# Shaping a minibinder against a SpoVT-AbrB domain

The starting binder covered a largely hydrophobic surface on a SpoVT-AbrB domain-containing protein from Actinomycetes. This surface ran from a leucine-bearing loop, across several strands, to a helical patch of leucine and isoleucine. The binder, 94 residues long, met it with four helices.

Target sequence: MTERPTPLFSPPTPQPPPPLTTIDATPKLDDTELLLSTGIVDHSGRAPARKLLHALDWRPGQATTARLRGHAITIGLDPDSPHRIDTRHQVLIPAGLRDLTGIRIGDTVVLLGAPQRQLLIVYPIRALTALLAEPTDRITGLSGSGP

Starting binder: NSLSEEDKEAEELIKEIQKDARKEAEIIIKEMRKYKSKKDQKKFLAKHLRKSMKKGQTGGTRDALFALALMMTYQEKLGEKTLTEVLKEINAEQ

All structures and binding outcomes here are computed predictions, with no measurements behind them. Each step made one or two substitutions in the current lead, the best design up to that point, and was compared with it.

## 1. A64→F

Binder A64, in helix 3, lay against target L34 and L35. With phenylalanine there, the design was far less likely to bind, by the model, and the starting binder remained the lead. No reliable pose emerged, probably because a space suited to a methyl group could not hold an aromatic ring.

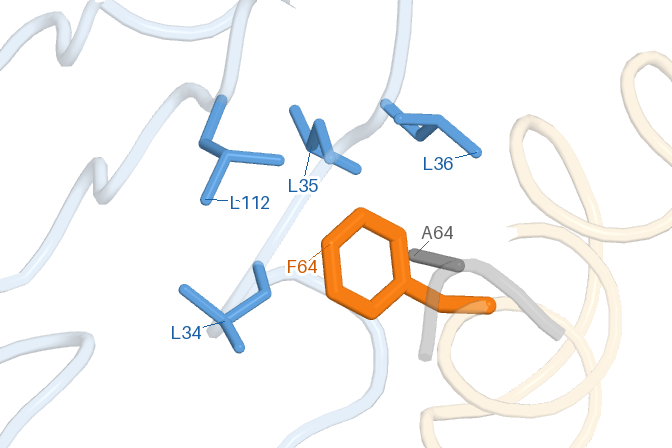
A64→F near target L34, L35, L36 and L112, with the old side chain gray, the new one orange and target residues blue, as in all the close-ups. Throughout, dashed lines are the polar contacts of just the one model drawn; the text follows the consensus of the predictions, so the two can differ.

## 2. A10→E

In binder helix 1, A10 only grazed target L29. Glutamate raised the predicted likelihood of binding, and this variant became the current lead. E10 rested against L29, suggesting that a longer side chain bridged a gap that alanine had left.

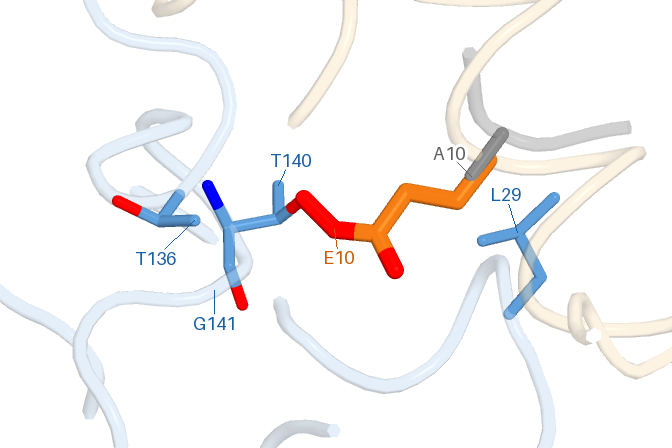
A10→E beside target L29, T136 and T140.

## 3. G56→F

Binder G56, in helix 2, formed a backbone-to-backbone hydrogen bond with L36 on a target strand. The model judged the phenylalanine variant much less likely to bind, and it was dropped. It had no dependable pose. Glycine allows backbones to approach closely, and a large side chain plausibly prevented that.

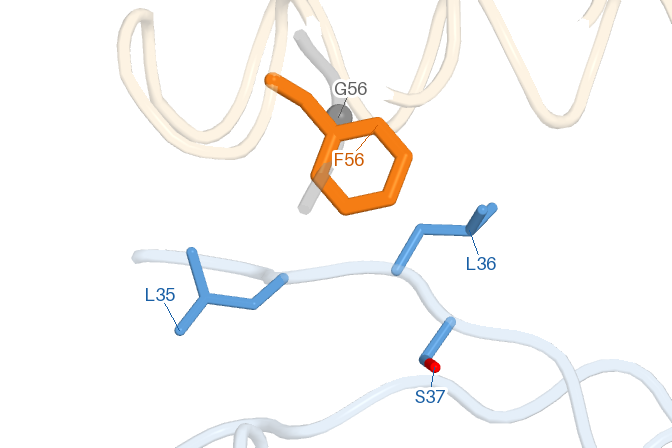
G56→F near target L35, L36 and S37, with the variant laid onto the earlier design's pose.

## 4. E9→I and A67→R

Binder E9, in helix 1, had no persistent target contact, while A67, in helix 3, sat against target L36. Together the substitutions made binding less likely by the model, so neither was kept.

I9 just brushed target A25, and R67 scarcely reached L36. Binder A64 lost target L35, although binder M53 and T61 each gained a contact. A long, charged arginine may have suited the leucine poorly, but its effect could not be separated from that of I9.

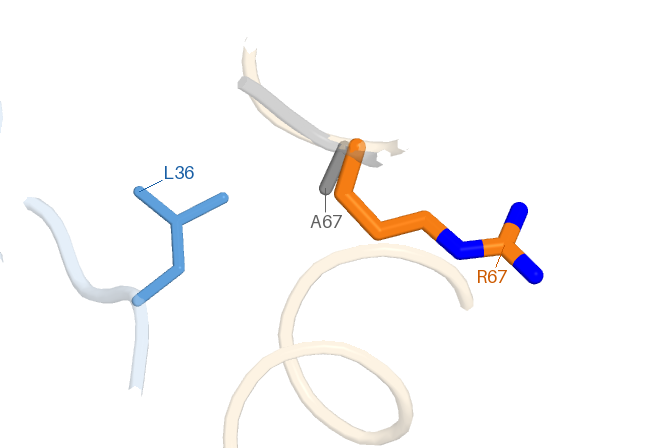
A67→R beside target L36.

## 5. E80→P

In binder helix 4, E80 lay against target I125 and R126 and formed a salt bridge with the arginine. Predicted chances of binding fell sharply with proline, and the lead stood. The model could not place this variant with confidence. Proline removes the charge and lacks the backbone NH used in helical hydrogen bonds, so either change could have been responsible.

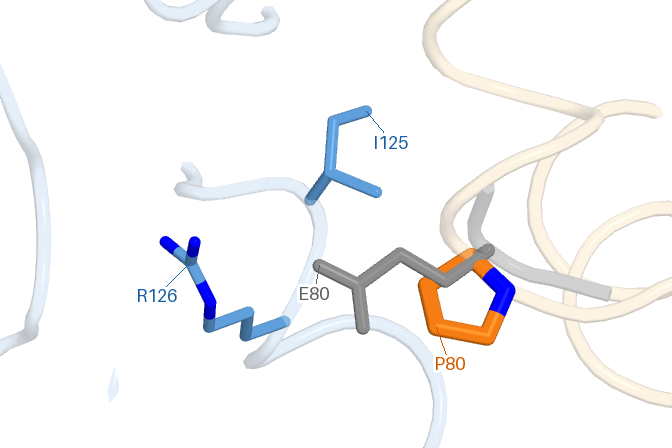
E80→P near target I125 and R126.

## 6. Q57→V

Binder Q57, in helix 2, hydrogen-bonded to target S37 and leaned on target K51. The valine variant was less likely to bind, by the model, and was set aside. V57 still touched K51, and binder L87 gained contact with target I125, but the bond to S37 was gone. Losing a polar side chain between polar neighbors was the likely cost.

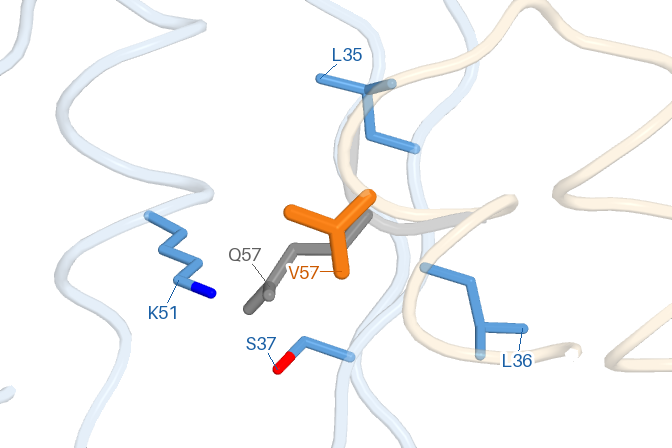
Q57→V near target S37 and K51, with the old binder laid onto the new pose.

## 7. E10→R

Binder E10, introduced in step 2, rested on target L29. Reversing its charge left predicted binding about the same, and the lead kept glutamate. R10 traded the L29 contact for a salt bridge with target E33. In this pose, reach seemed to matter more than the sign of the charge.

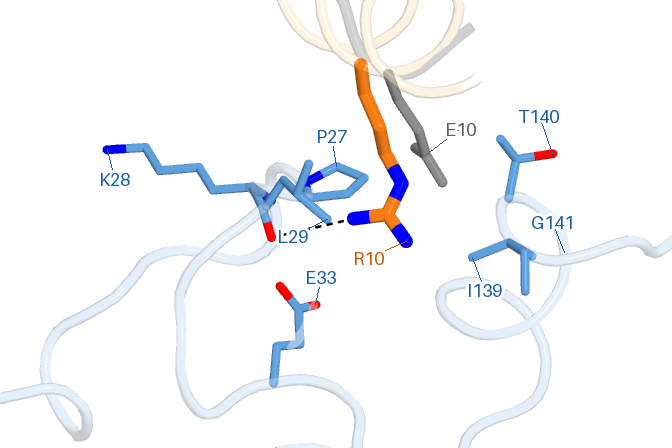
E10→R near target L29 and E33.

## 8. L65→W

Binder L65, in helix 3, nestled against target L34 and I139. Tryptophan lowered the modelled likelihood of binding, so leucine stayed. W65 kept both partners and added target L29 and T140, while binder T61 gained a hydrogen bond to the backbone of target T32. These gains did not explain the decline, though the large ring may have fitted awkwardly.

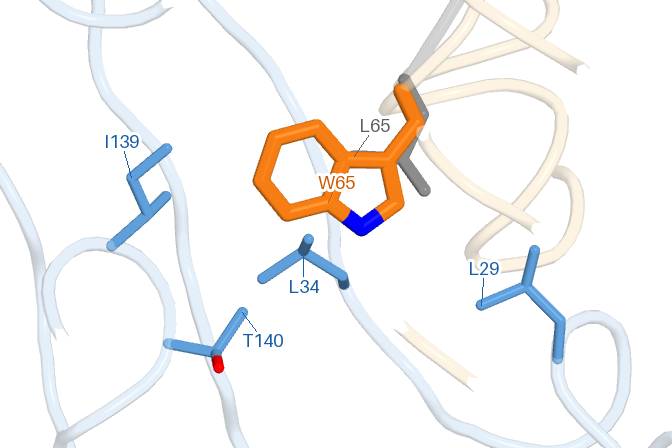
L65→W among target L29, L34, I139 and T140.

## 9. Q57→S and F66→Y

Binder Q57 still contacted target S37 and K51, whereas F66, in helix 3, had no lasting partner on the target. The double variant was more likely to bind, by the model, and took over as the current lead.

S57 touched K51 and hydrogen-bonded to it through both backbone and side chain, while Y66 made no regular contact. Binder R62 gained a salt bridge with target D30, and a hydrogen bond from binder T61 moved from the backbone of target E33 to that of T32. Unlike valine, serine preserved polar bonding, which may have helped, but neither substitution was tested alone.

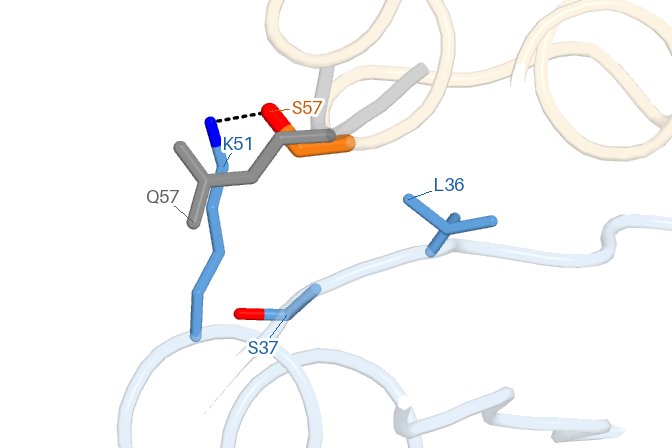
Q57→S near target L36, S37 and K51.

## 10. T84→I

Binder T84, in helix 4, made only glancing contact with target I125. The model rated the isoleucine variant less likely to bind, and it was not retained. I84 settled against I125, but the salt bridge from binder R62 to target D30 disappeared, as did contacts of binder I14 with target L29 and binder T61 with target T32. The local gain may have come at the expense of the fit elsewhere.

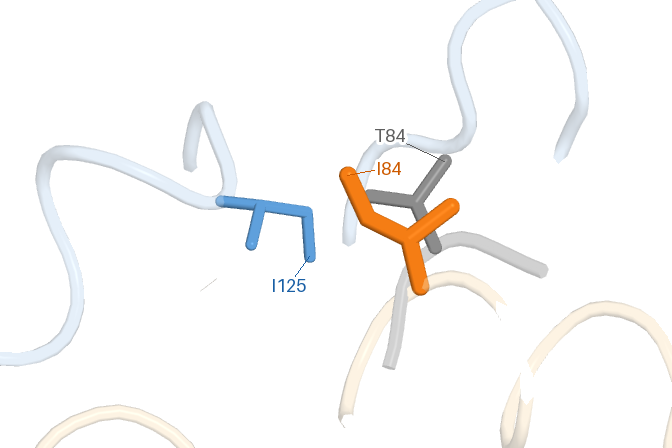
T84→I beside target I125.

## 11. T84→Y

The same binder threonine, at the fringe of target I125, was next replaced by tyrosine. Binding became less likely in the prediction, and T84 remained. Y84 reached target D107, T108 and I125, but the pose shifted and binder R62 again lost target D30. Taken with step 10, this suggested that extra bulk here disturbed how the binder sat.

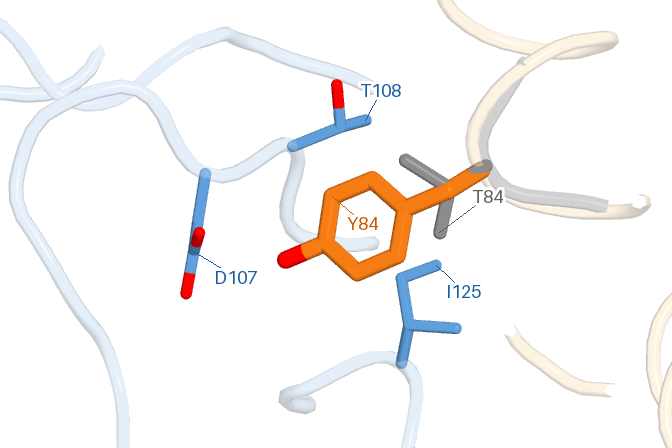
T84→Y near target D107, T108 and I125, with the old binder laid onto the new pose.

## 12. Q75→K

Binder Q75, in helix 3, hydrogen-bonded to the backbone of target I125 and touched I125 and T129. Lysine was about as likely to bind, by the model, so the lead was unchanged.

K75 bonded to the backbones of I125 and R126 and also lay against L128 and T129. Binder I14 gained target L132, while binder L65 and A67 lost target L29 and L36, respectively. Either long hydrogen-bond donor apparently served here.

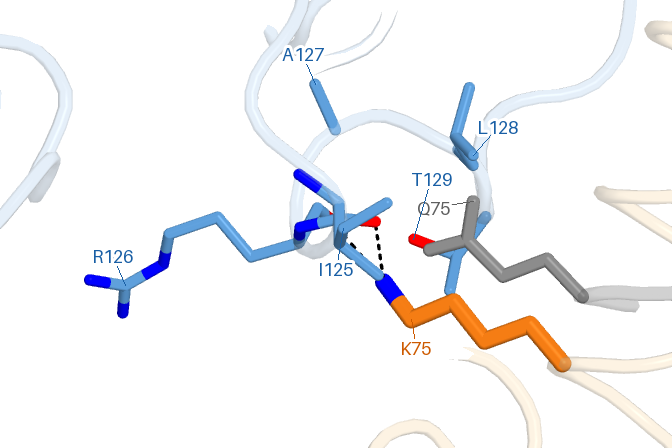
Q75→K near target I125, R126, L128 and T129.

## 13. E5→A

Binder E5, in helix 1, had no consistent contact with the target. With alanine, the model found binding more likely, and the variant became the current lead.

A5 had no regular partner either. Binder G59 gained a backbone hydrogen bond with target L34 and binder L68 met target L131, while binder I14 lost target L29 and binder M53 and A67 lost target L36. The contacts offered no clear explanation, and any benefit was presumably indirect.

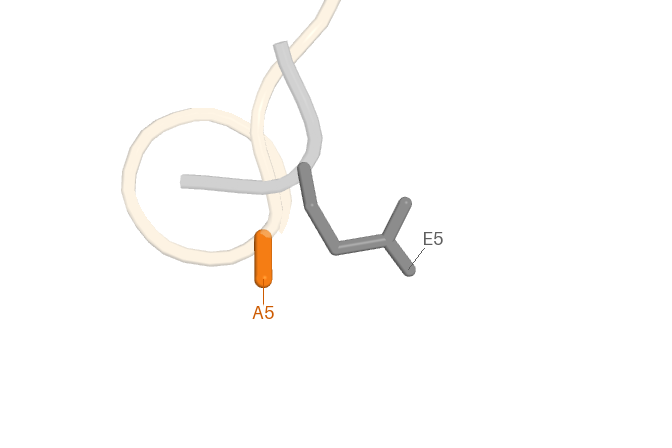
E5→A, with no target residue close enough to be drawn.

## 14. Q18→D

In binder helix 1, Q18 lay against target L132. Aspartate improved the predicted odds of binding and was carried forward as the current lead.

The pose shifted, with D18 hydrogen-bonding to target Y123 and touching L131. Binder D7 and E10 formed salt bridges with target R69 and R67, respectively. E10 gave up target L29 and T140, and binder S57 lost its backbone bond to target K51. The gain plausibly came from reseating helix 1 so that its acidic residues faced the arginines.

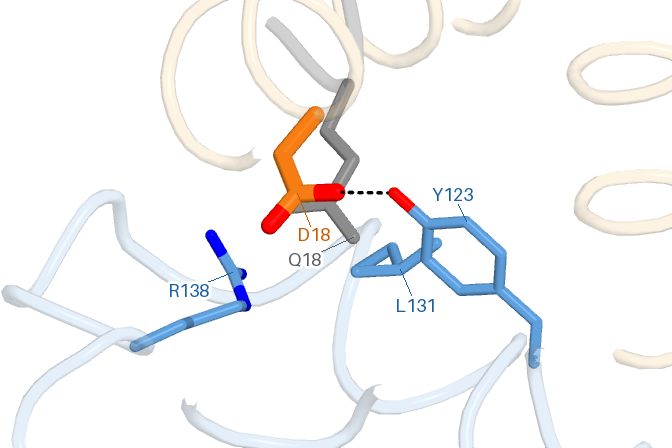
Q18→D near target Y123 and L131, with the old binder laid onto the new pose.

## 15. K23→Q and T73→V

Neither binder K23, in helix 1, nor T73, in helix 3, touched the target consistently. The pair made little difference to predicted binding and was not adopted. Q23 still lacked a partner, V73 skimmed target L132, and binder M71 lost target T38. Both substituted positions appeared peripheral.

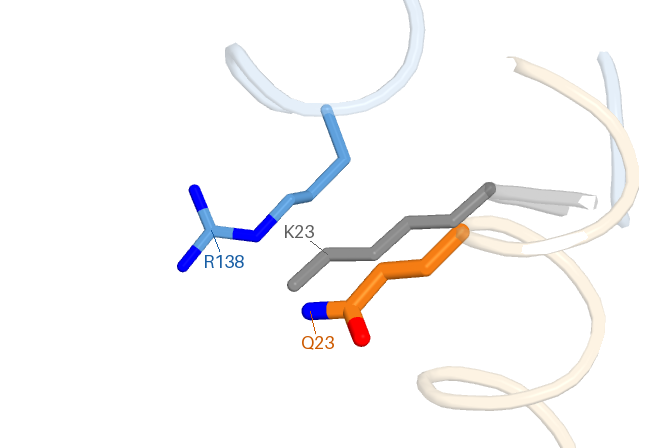
K23→Q near target R138.

## The resulting design

The best design came from step 14 and carried E5→A, A10→E, Q18→D, Q57→S and F66→Y. By the model, it was far more likely to bind than the starting binder, and its interface was predicted with confidence.

Final binder: NSLSAEDKEEEELIKEIDKDARKEAEIIIKEMRKYKSKKDQKKFLAKHLRKSMKKGSTGGTRDALYALALMMTYQEKLGEKTLTEVLKEINAEQ

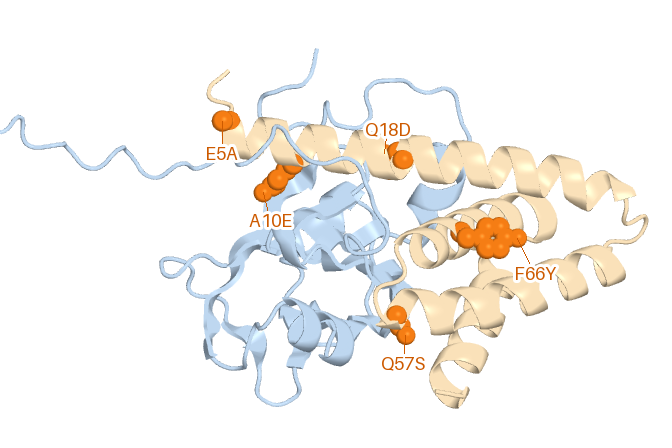
The whole final complex, with the target pale blue, the binder pale orange and side chains that differ from the start as orange spheres.

## What this target wants from a binder

The predictions favored a close-fitting hydrophobic center. Binder A64, L65, A67 and M71 covered target L34 to L36, M72 met target L128, L131 and L132, and I14 and I17 added packing from helix 1. Binder position 64 appeared to need a small side chain, and glycine at 56 allowed backbone pairing with target L36.

Around this center, the model favored complementary polar groups. In the final pose, acidic binder residues 7 and 10 paired with target R69 and R67, and D18 accepted target Y123 as a hydrogen-bond partner. A long donor at binder position 75 reached the backbone of target I125, with E80 resting on I125 and R126 nearby. Polar residues looked preferable to valine at binder position 57, although S57 was not among the final interface contacts.

The predictions argued most strongly against phenylalanine at binder positions 56 and 64 and proline at 80. They also disfavored added bulk at 65 and 84, even when the larger side chain touched more of the target.